# Reading an Interface Edit by Edit: A Minibinder on a MobA-like Transferase Domain

The target is a MobA-like NTP transferase domain-containing protein from Actinomycetes; the sequence below may be one domain of a longer protein. Enzymes of this family typically transfer a nucleotide onto another molecule. The binder is a minibinder of 63 residues. Every structure and every binding effect described here is a computer prediction, and nothing has been measured.

Target sequence: MPLPPLDLGAIILAGGTAARMGGVDKASIELHGRTLLTHTLDAVIDAGEVVVLGDWVATDRPVTFTREDPHHGGPVAGLLTGLDAFARSPRLVVVLAVDMPNVSMASLARLRAAVAERDGAVLCDLSGRRQLAMVLRADRLRAVRPAYGEEHGMPLHRLLDGLDLVDVPALGAEARDIDSWADLRDLAGPD

Starting binder sequence: MLLLYETPDGVSFYFDEEHGLVRLYDAETGRFVAPIKFAYFERQIPRLDPEFRESVLEALRRR

Structure prediction before any mutation:
Amino acid sequence: MPLPPLDLGAIILAGGTAARMGGVDKASIELHGRTLLTHTLDAVIDAGEVVVLGDWVATDRPVTFTREDPHHGGPVAGLLTGLDAFARSPRLVVVLAVDMPNVSMASLARLRAAVAERDGAVLCDLSGRRQLAMVLRADRLRAVRPAYGEEHGMPLHRLLDGLDLVDVPALGAEARDIDSWADLRDLAGPD
Amino acid sequence: MLLLYETPDGVSFYFDEEHGLVRLYDAETGRFVAPIKFAYFERQIPRLDPEFRESVLEALRRR
């Protein structure tokens, strides 16, 4: 018997080379006593199900940990693996990386509102560069899904080109990401 | 604390066995930053770059 539909699900992309720093997964690094994965999960408290693409890290709520098949498939393969892992089909899917700890519920509420009649909304930095912080209609994402195996190595923009997306400018430090030890130090303190 | 490995950009990973943490020392600032619980770090050892992995395994063997 199928479960009732979800309004909101979340996919956290915590694997791959962009999700590592100094040889370790960013998701496992602690900021202010809490892992970056935990900071990311705070933004998606209202998601009915959360799927994490990456290695296990303890969480304060139930999540599903999985990996793309085939292995090392890239961000499109990871995203689609996450979409397939939901027990209940969501209407909207949040897609987040773990390296923007300032993306919040309020950030995602703005993205959700911006979706309107379109296929989704994507957070953009001041230069207009799209970030891995977006809300997508699941049915539209399924409609542009490549054939199995063709997602391997596909750059994310190729998948997104098939969707009618609204670019939403970041406010404040929302798009601030952790790509260096200096970034991590700056976010860690003193306040 | 036991040195596990160093990155080329001046950050050193130390095992703090008393607290079950891997602590990251940033030589540029002279401060420890952003720890990792050893339980999470340990699961990642097989996926470290070979030179880092060998350094970690040797350090853990000798303790």

The site on the target combines two surfaces. One is a run of loops: Met21, Gly22, Gly23, Val24 and Asp25, then Ile29 to Leu31, then Asp55 to Ala58, with Ser28 on a short helical stretch among them. The other is the helical region holding Trp181, Ala182, Leu184, Arg185 and Ala188, with Asp191 just beyond. The site is therefore mixed: greasy patches, flexible glycines, and charges of both signs.

The starting binder meets it with four strands followed by two helices. Val11, Phe13 and Leu24, on the strands, lie against the target's Trp181. Strand 4 runs past the target's Glu30, where the binder's Pro35 forms a backbone-to-backbone hydrogen bond and Lys37 a salt bridge. Helix 1 brings Tyr40, Arg43, Gln44 and Arg47 to the loops around the target's Asp25 and Trp56.

Each candidate below changes the parent, meaning the best design so far. An edit is carried forward only if the predictions rank it above that parent.

## 1. L48E

Leu48 sits in the loop between the binder's two helices. In the parent, here the starting design, it rests against the target's Gly23. The edit replaces a greasy side chain with a negatively charged one of similar size.

The predicted effect of L48E on binding is strongly negative, so the parent stays as it was. The model offers no pose reliable enough to read new contacts from. A likely reason is that a charge is costly where an oil-like side chain had been nestling against the target.

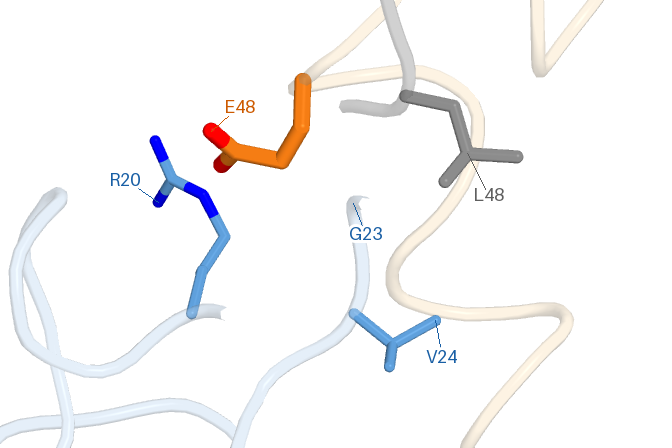
Close-up of L48E laid onto the parent's pose, with the old side chain in gray, the new one in orange, and the target's Arg20, Gly23 and Val24 in blue. In every panel, a dashed line is a polar contact in that particular model; the text goes by what most predictions agree on, which may be fewer bonds.

## 2. Q44N

Gln44, on helix 1, is busy in the parent. It packs against the target's Val24 and Asp25, and its side chain hydrogen-bonds to the backbone of Asp25 and to Ser28. Asparagine carries the same amide group on a side chain one carbon shorter.

Computed outcome of Q44N: it strongly destabilizes the complex with the target. The edit is dropped. Again no dependable pose emerges, so the replacement contacts are unknown. Since the chemistry is nearly the same, the lost length is the probable culprit: the amide may no longer reach its partners.

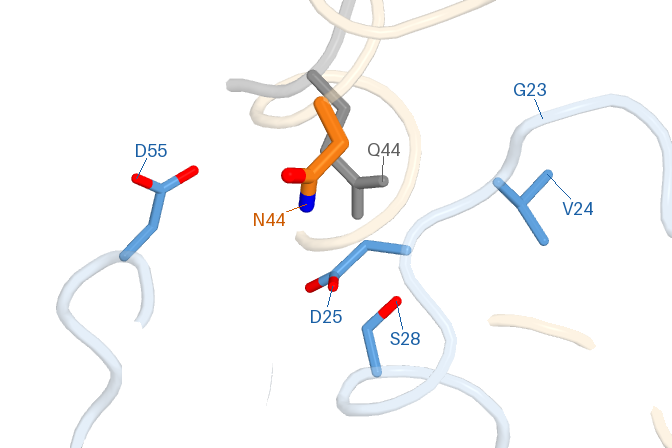
Close-up of Q44N with the target's Gly23, Val24, Asp25, Ser28 and Asp55.

## 3. D49T

Asp49 is next to Leu48 in the same loop, and in the parent it makes no lasting contact with the target. The edit swaps its negative charge for a small, neutral, polar side chain.

What is modeled in this case is D49T, and it appears to enhance binding to the target by a large margin. It becomes part of the new parent. Thr49 now packs against the target's Gly22 and shares a backbone-to-backbone hydrogen bond with it. Elsewhere, the binder's Thr7 reaches Trp181, while Asp26 and Glu28 reach Arg185; Ile36 and Phe41 let go of Val24, and Tyr40 of Ala58. One plausible reading is that an uncharged residue settles more easily against the glycine loop than aspartate does.

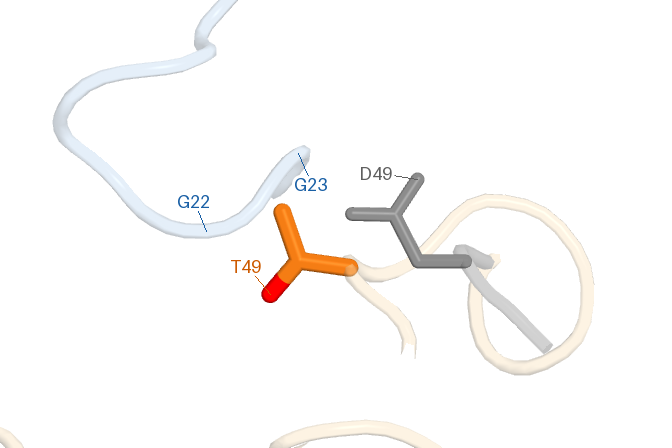
Close-up of D49T with the target's Gly22 and Gly23.

## 4. R31N

Arg31 lies in the loop leading into strand 4. In the parent, its long side chain packs against the target's Pro190. Asparagine is much shorter and has no charge.

In the R31N variant, predicted recognition of the target is much poorer, and the parent is kept. Asn31 finds no steady partner. The neighboring Glu28 loses its salt bridge with the target's Arg185, and Thr29 drifts off the same residue, although Val33 picks up Leu184 and Arg185. The simplest inference is that asparagine is too short to replace arginine's reach here.

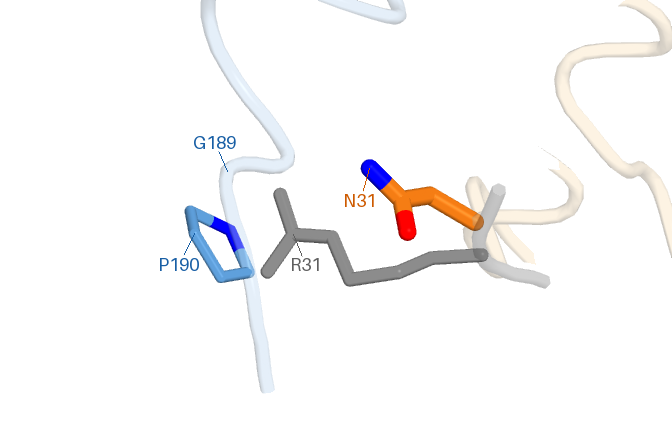
Close-up of R31N with the target's Gly189 and Pro190.

## 5. V33I

Val33 is on strand 4, facing the target's helical region, where it packs against Ala188 in the parent. The edit adds a single carbon to an already greasy side chain.

Introducing V33I into the binder raises its predicted affinity for the target, a plain gain rather than a large one. The new parent carries both D49T and V33I. Ile33 packs against Leu184 and Arg185. The Glu28 salt bridge and the Thr29 contact with Arg185 disappear here too, so losing them need not sink a design. The larger hydrophobic surface probably helps.

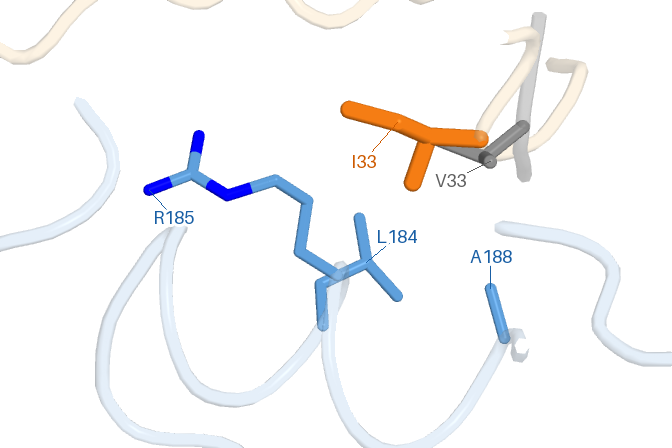
Close-up of V33I with the target's Leu184, Arg185 and Ala188.

## 6. F52W

Phe52, on helix 2, packs against the target's Gly22 and Val24. Tryptophan keeps the aromatic character but is bulkier.

The predicted effect of F52W on binding is negative, and the parent does not change. Yet Trp52 touches more of the target than phenylalanine did: Met21, Gly22, Val24 and Trp181. The one listed loss is the binder's Phe13 coming away from Val24. These contacts do not explain the result. They do show that more contacts need not mean better predicted binding.

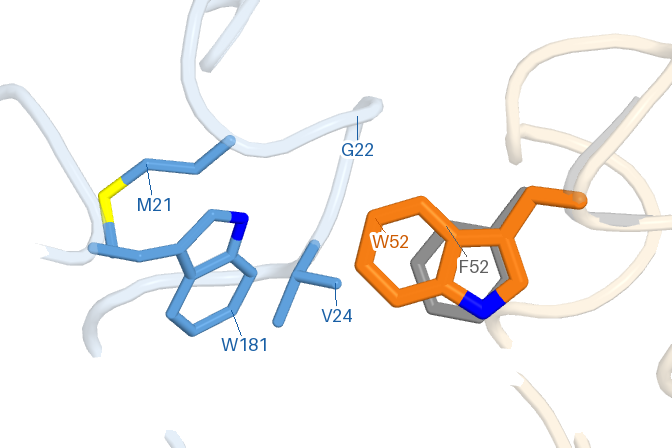
Close-up of F52W with the target's Met21, Gly22, Val24 and Trp181.

## 7. Y40I

Tyr40 is on helix 1. In the parent, its ring packs against the target's Ser28, Trp56 and Val57, and its side chain hydrogen-bonds to the backbone of Ala58. Isoleucine is greasy but has neither ring nor hydroxyl.

Computed outcome of Y40I: it strongly destabilizes the complex with the target, so tyrosine stays. Ile40 only grazes Ser28 and Val57. Isoleucine cannot supply the aromatic surface or the hydrogen bond, and this single edit cannot tell which loss matters more.

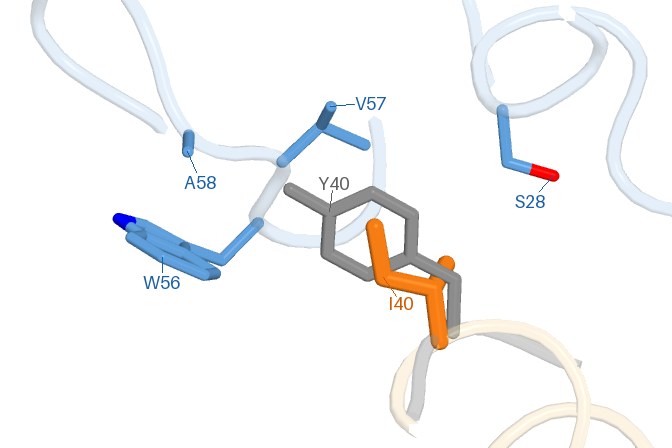
Close-up of Y40I with the target's Ser28, Trp56, Val57 and Ala58.

## 8. P35A

Pro35 is in the middle of strand 4. It packs against the target's Glu30 and pairs with it through a backbone-to-backbone hydrogen bond. Alanine is smaller and lacks proline's rigid ring.

What is modeled in this case is P35A, and it appears to enhance binding to the target, again plainly rather than hugely. The parent now holds D49T, V33I and P35A. Ala35 keeps the backbone hydrogen bond but gives up the packing on Glu30. Its neighbors gain: Ile33 also touches Ala188, and Ala34 now packs against Leu184. Phe13 loses Val24. Perhaps the smaller residue lets the strand sit more comfortably, though that is only an inference.

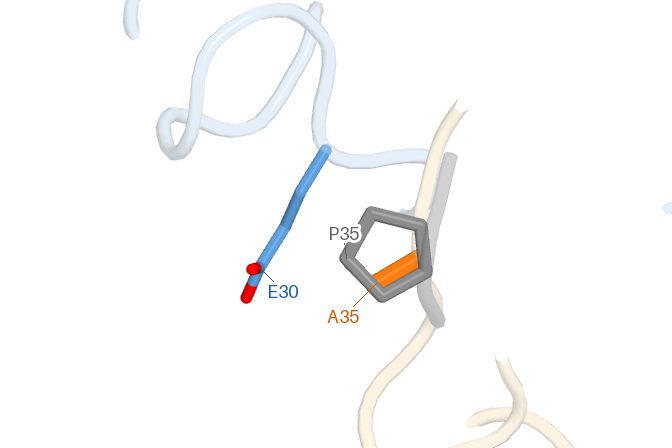
Close-up of P35A with the target's Glu30.

## 9. A34K

Ala34, also on strand 4, packs against the target's Leu184 in the parent. The edit puts a long, positively charged side chain in place of a very small one.

In the A34K variant, predicted recognition of the target is much poorer, and the edit is not kept. The model settles on no trustworthy pose, so nothing can be said about what Lys34 touches. Size and charge both change at once; either could be hard to accommodate beside a leucine.

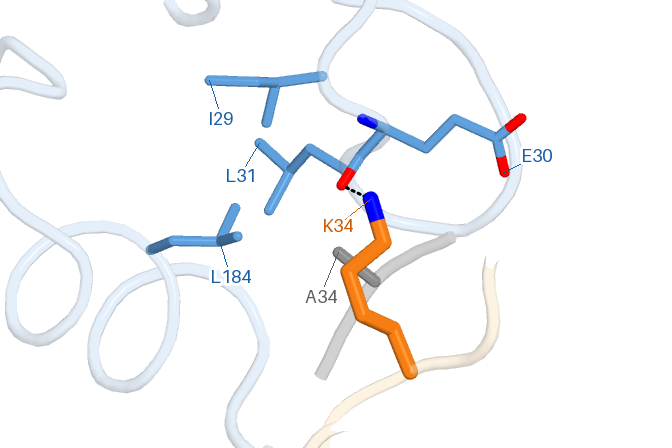
Close-up of A34K with the target's Ile29, Glu30, Leu31 and Leu184.

## 10. T7S

Thr7, on strand 1, packs against the target's Trp181. Serine keeps the hydroxyl and loses a methyl group.

Introducing T7S into the binder roughly keeps its predicted affinity for the target. Without a gain, the parent stands. Ser7 makes only a faint contact with Trp181, as expected for a smaller side chain. The methyl group seems to contribute little by itself, perhaps because other binder residues also cover that tryptophan.

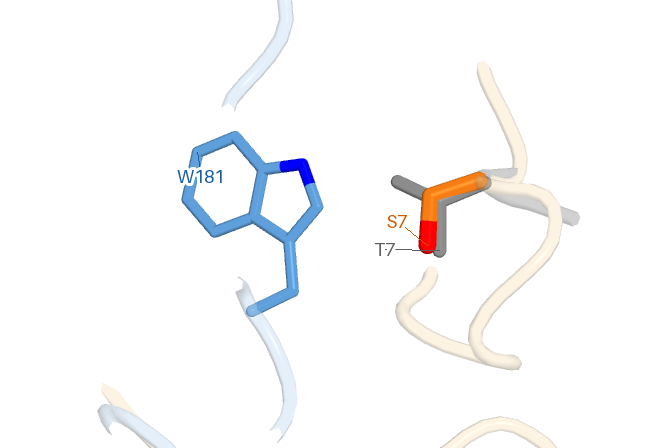
Close-up of T7S with the target's Trp181.

## 11. R47F

Arg47, at the end of helix 1, forms a salt bridge with the target's Asp55 in the parent. Phenylalanine replaces the charge with an aromatic ring.

The predicted effect of R47F on binding is close to neutral, so arginine remains. The salt bridge is gone, and Phe47 has only a loose brush with Gly23 to show for it. A salt bridge on a protein surface often earns little, because both charges must give up water to form it; that may be the case here.

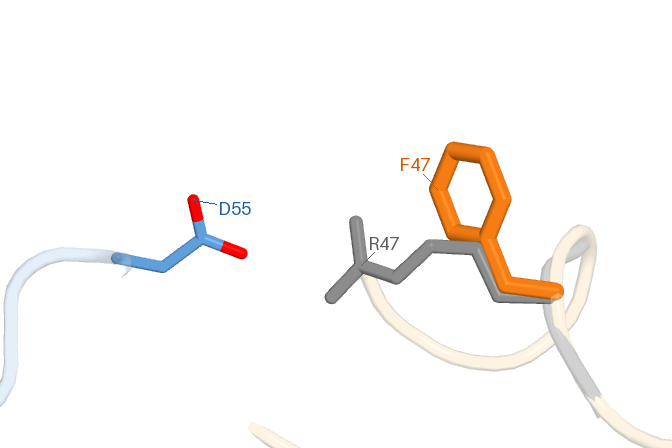
Close-up of R47F with the target's Asp55.

## 12. L48K

Position 48 comes up again, now in a parent where Leu48 packs against the target's Val24. This edit brings in a long side chain with a positive charge.

Computed outcome of L48K: it strongly destabilizes the complex with the target. Leucine stays. Lys48 makes only slight contact with Gly22, Gly23 and Val24. Next door, Thr49 loses both its packing and its backbone hydrogen bond with Gly22, and Ile36 leaves Ser28. Glutamate fared badly here as well, so the trouble is probably charge of either sign in a greasy spot.

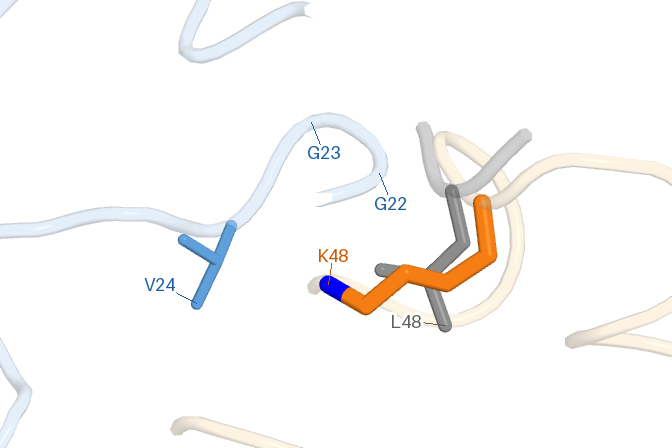
Close-up of L48K with the target's Gly22, Gly23 and Val24.

## 13. L48F

The same leucine, still packed on the target's Val24, is now exchanged for a larger, aromatic, uncharged residue.

What is modeled in this case is L48F, and it appears to leave binding to the target about unaffected. The parent is retained. Phe48 packs against Val24 just as leucine did, and the side chain of the binder's Asp9 gains a hydrogen bond to the backbone of Ala182. The site seems to accept different hydrophobic shapes.

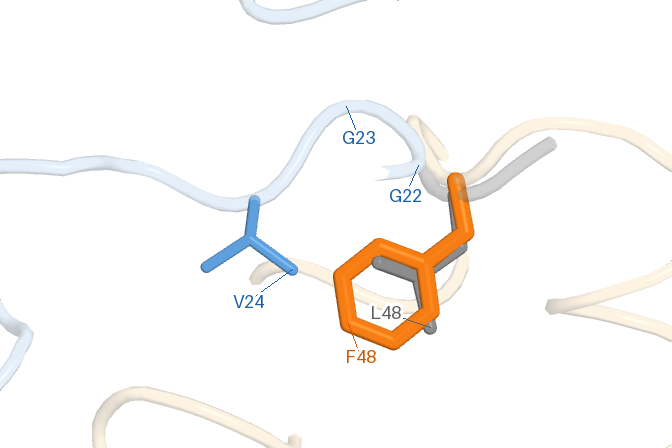
Close-up of L48F with the target's Gly22, Gly23 and Val24.

## 14. R43L

Arg43, on helix 1, makes a salt bridge with the target's Asp25 and a side-chain hydrogen bond to the backbone of Trp56. Leucine can form neither.

In the R43L variant, predicted recognition of the target is about as intact as before, and the parent is unchanged. Leu43 has no steady contact at all. The lost contacts would suggest a penalty, so they do not account for this result.

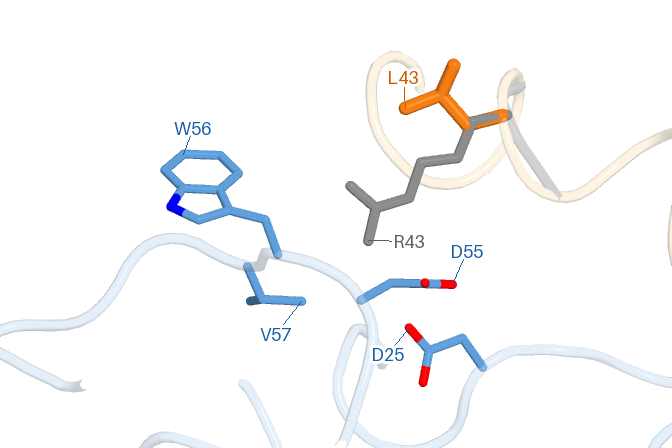
Close-up of R43L with the target's Asp25, Asp55, Trp56 and Val57.

## 15. F13L

Phe13, on strand 2, packs against the target's Trp181. Leucine is also hydrophobic, but smaller and not aromatic.

Introducing F13L into the binder roughly keeps its predicted affinity for the target, and phenylalanine stays. Leu13 scarcely meets Trp181, but the binder's Phe52 now packs there. That new contact may make up for the weakened one.

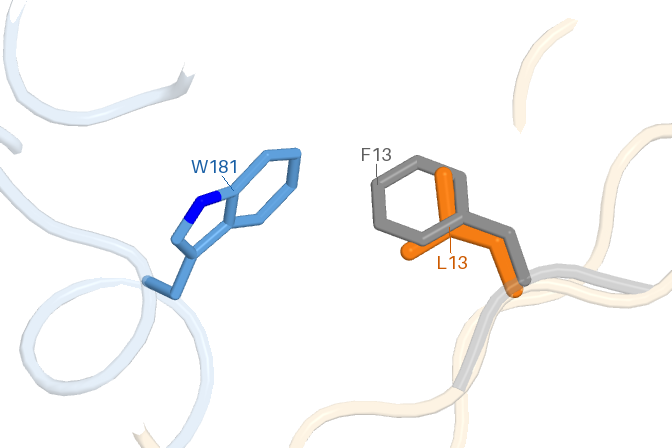
Close-up of F13L with the target's Trp181.

## 16. Q44K

Gln44 still packs on the target's Asp25, with side-chain hydrogen bonds to that residue's backbone and to Ser28. Lysine is long as well, but positively charged.

The predicted effect of Q44K on binding is about neutral, so glutamine is kept. Lys44 loses both hydrogen bonds, still packs on Asp25, and gains a salt bridge with Asp55; Ile36 lets go of Ser28. A positive charge beside two aspartates is a reasonable substitute, unlike the shorter asparagine.

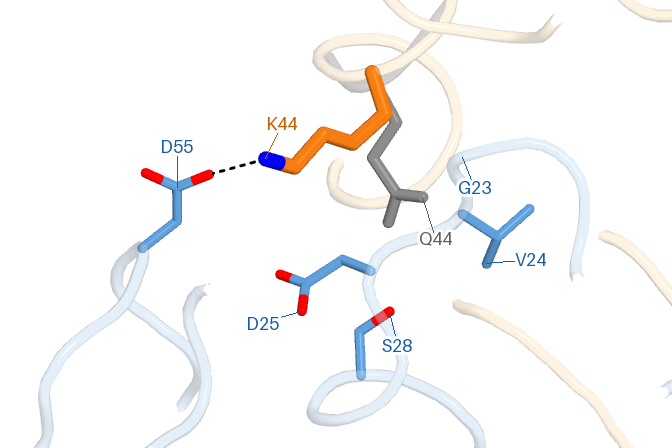
Close-up of Q44K with the target's Gly23, Val24, Asp25, Ser28 and Asp55.

## The best design

The overall best is the starting binder with D49T + V33I + P35A, predicted to bind far better than the start.

Final binder sequence: MLLLYETPDGVSFYFDEEHGLVRLYDAETGRFIAAIKFAYFERQIPRLTPEFRESVLEALRRR

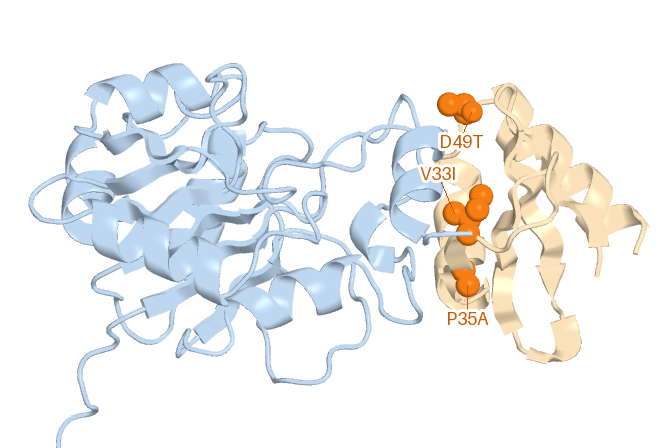
The whole final complex, with the target in pale blue, the binder in pale orange, and the side chains that differ from the start as orange spheres.

## What this target wants from a binder

The predictions favor a greasy, uncharged residue at position 48, against the target's Val24: leucine and phenylalanine serve about equally, while glutamate and lysine both fail badly. Beside it, at position 49, they favor threonine over aspartate, next to Gly22.

On helix 1, position 40 favors tyrosine over isoleucine, near Trp56 and Ala58. Position 44 favors length: glutamine or lysine, not asparagine, near Asp25.

On strand 4, the predictions favor isoleucine over valine at 33, facing Leu184 and Arg185, and alanine over proline at 35, where the backbone bond to Glu30 persists. Position 34 favors small alanine over lysine. Just before the strand, arginine at 31 is preferred to asparagine.

Positions 7, 13, 43 and 47 tolerate the single edits tried, even when visible contacts vanish. Changing several together is untested, as are the binder's Val11 and Leu24 on Trp181 and its Lys37 on Glu30.

What to avoid, then, is charge at position 48, shortening at 31 or 44, and bulk added merely to collect contacts, as tryptophan at 52 illustrates. Each preference rests on only one or a few substitutions, and on computation alone.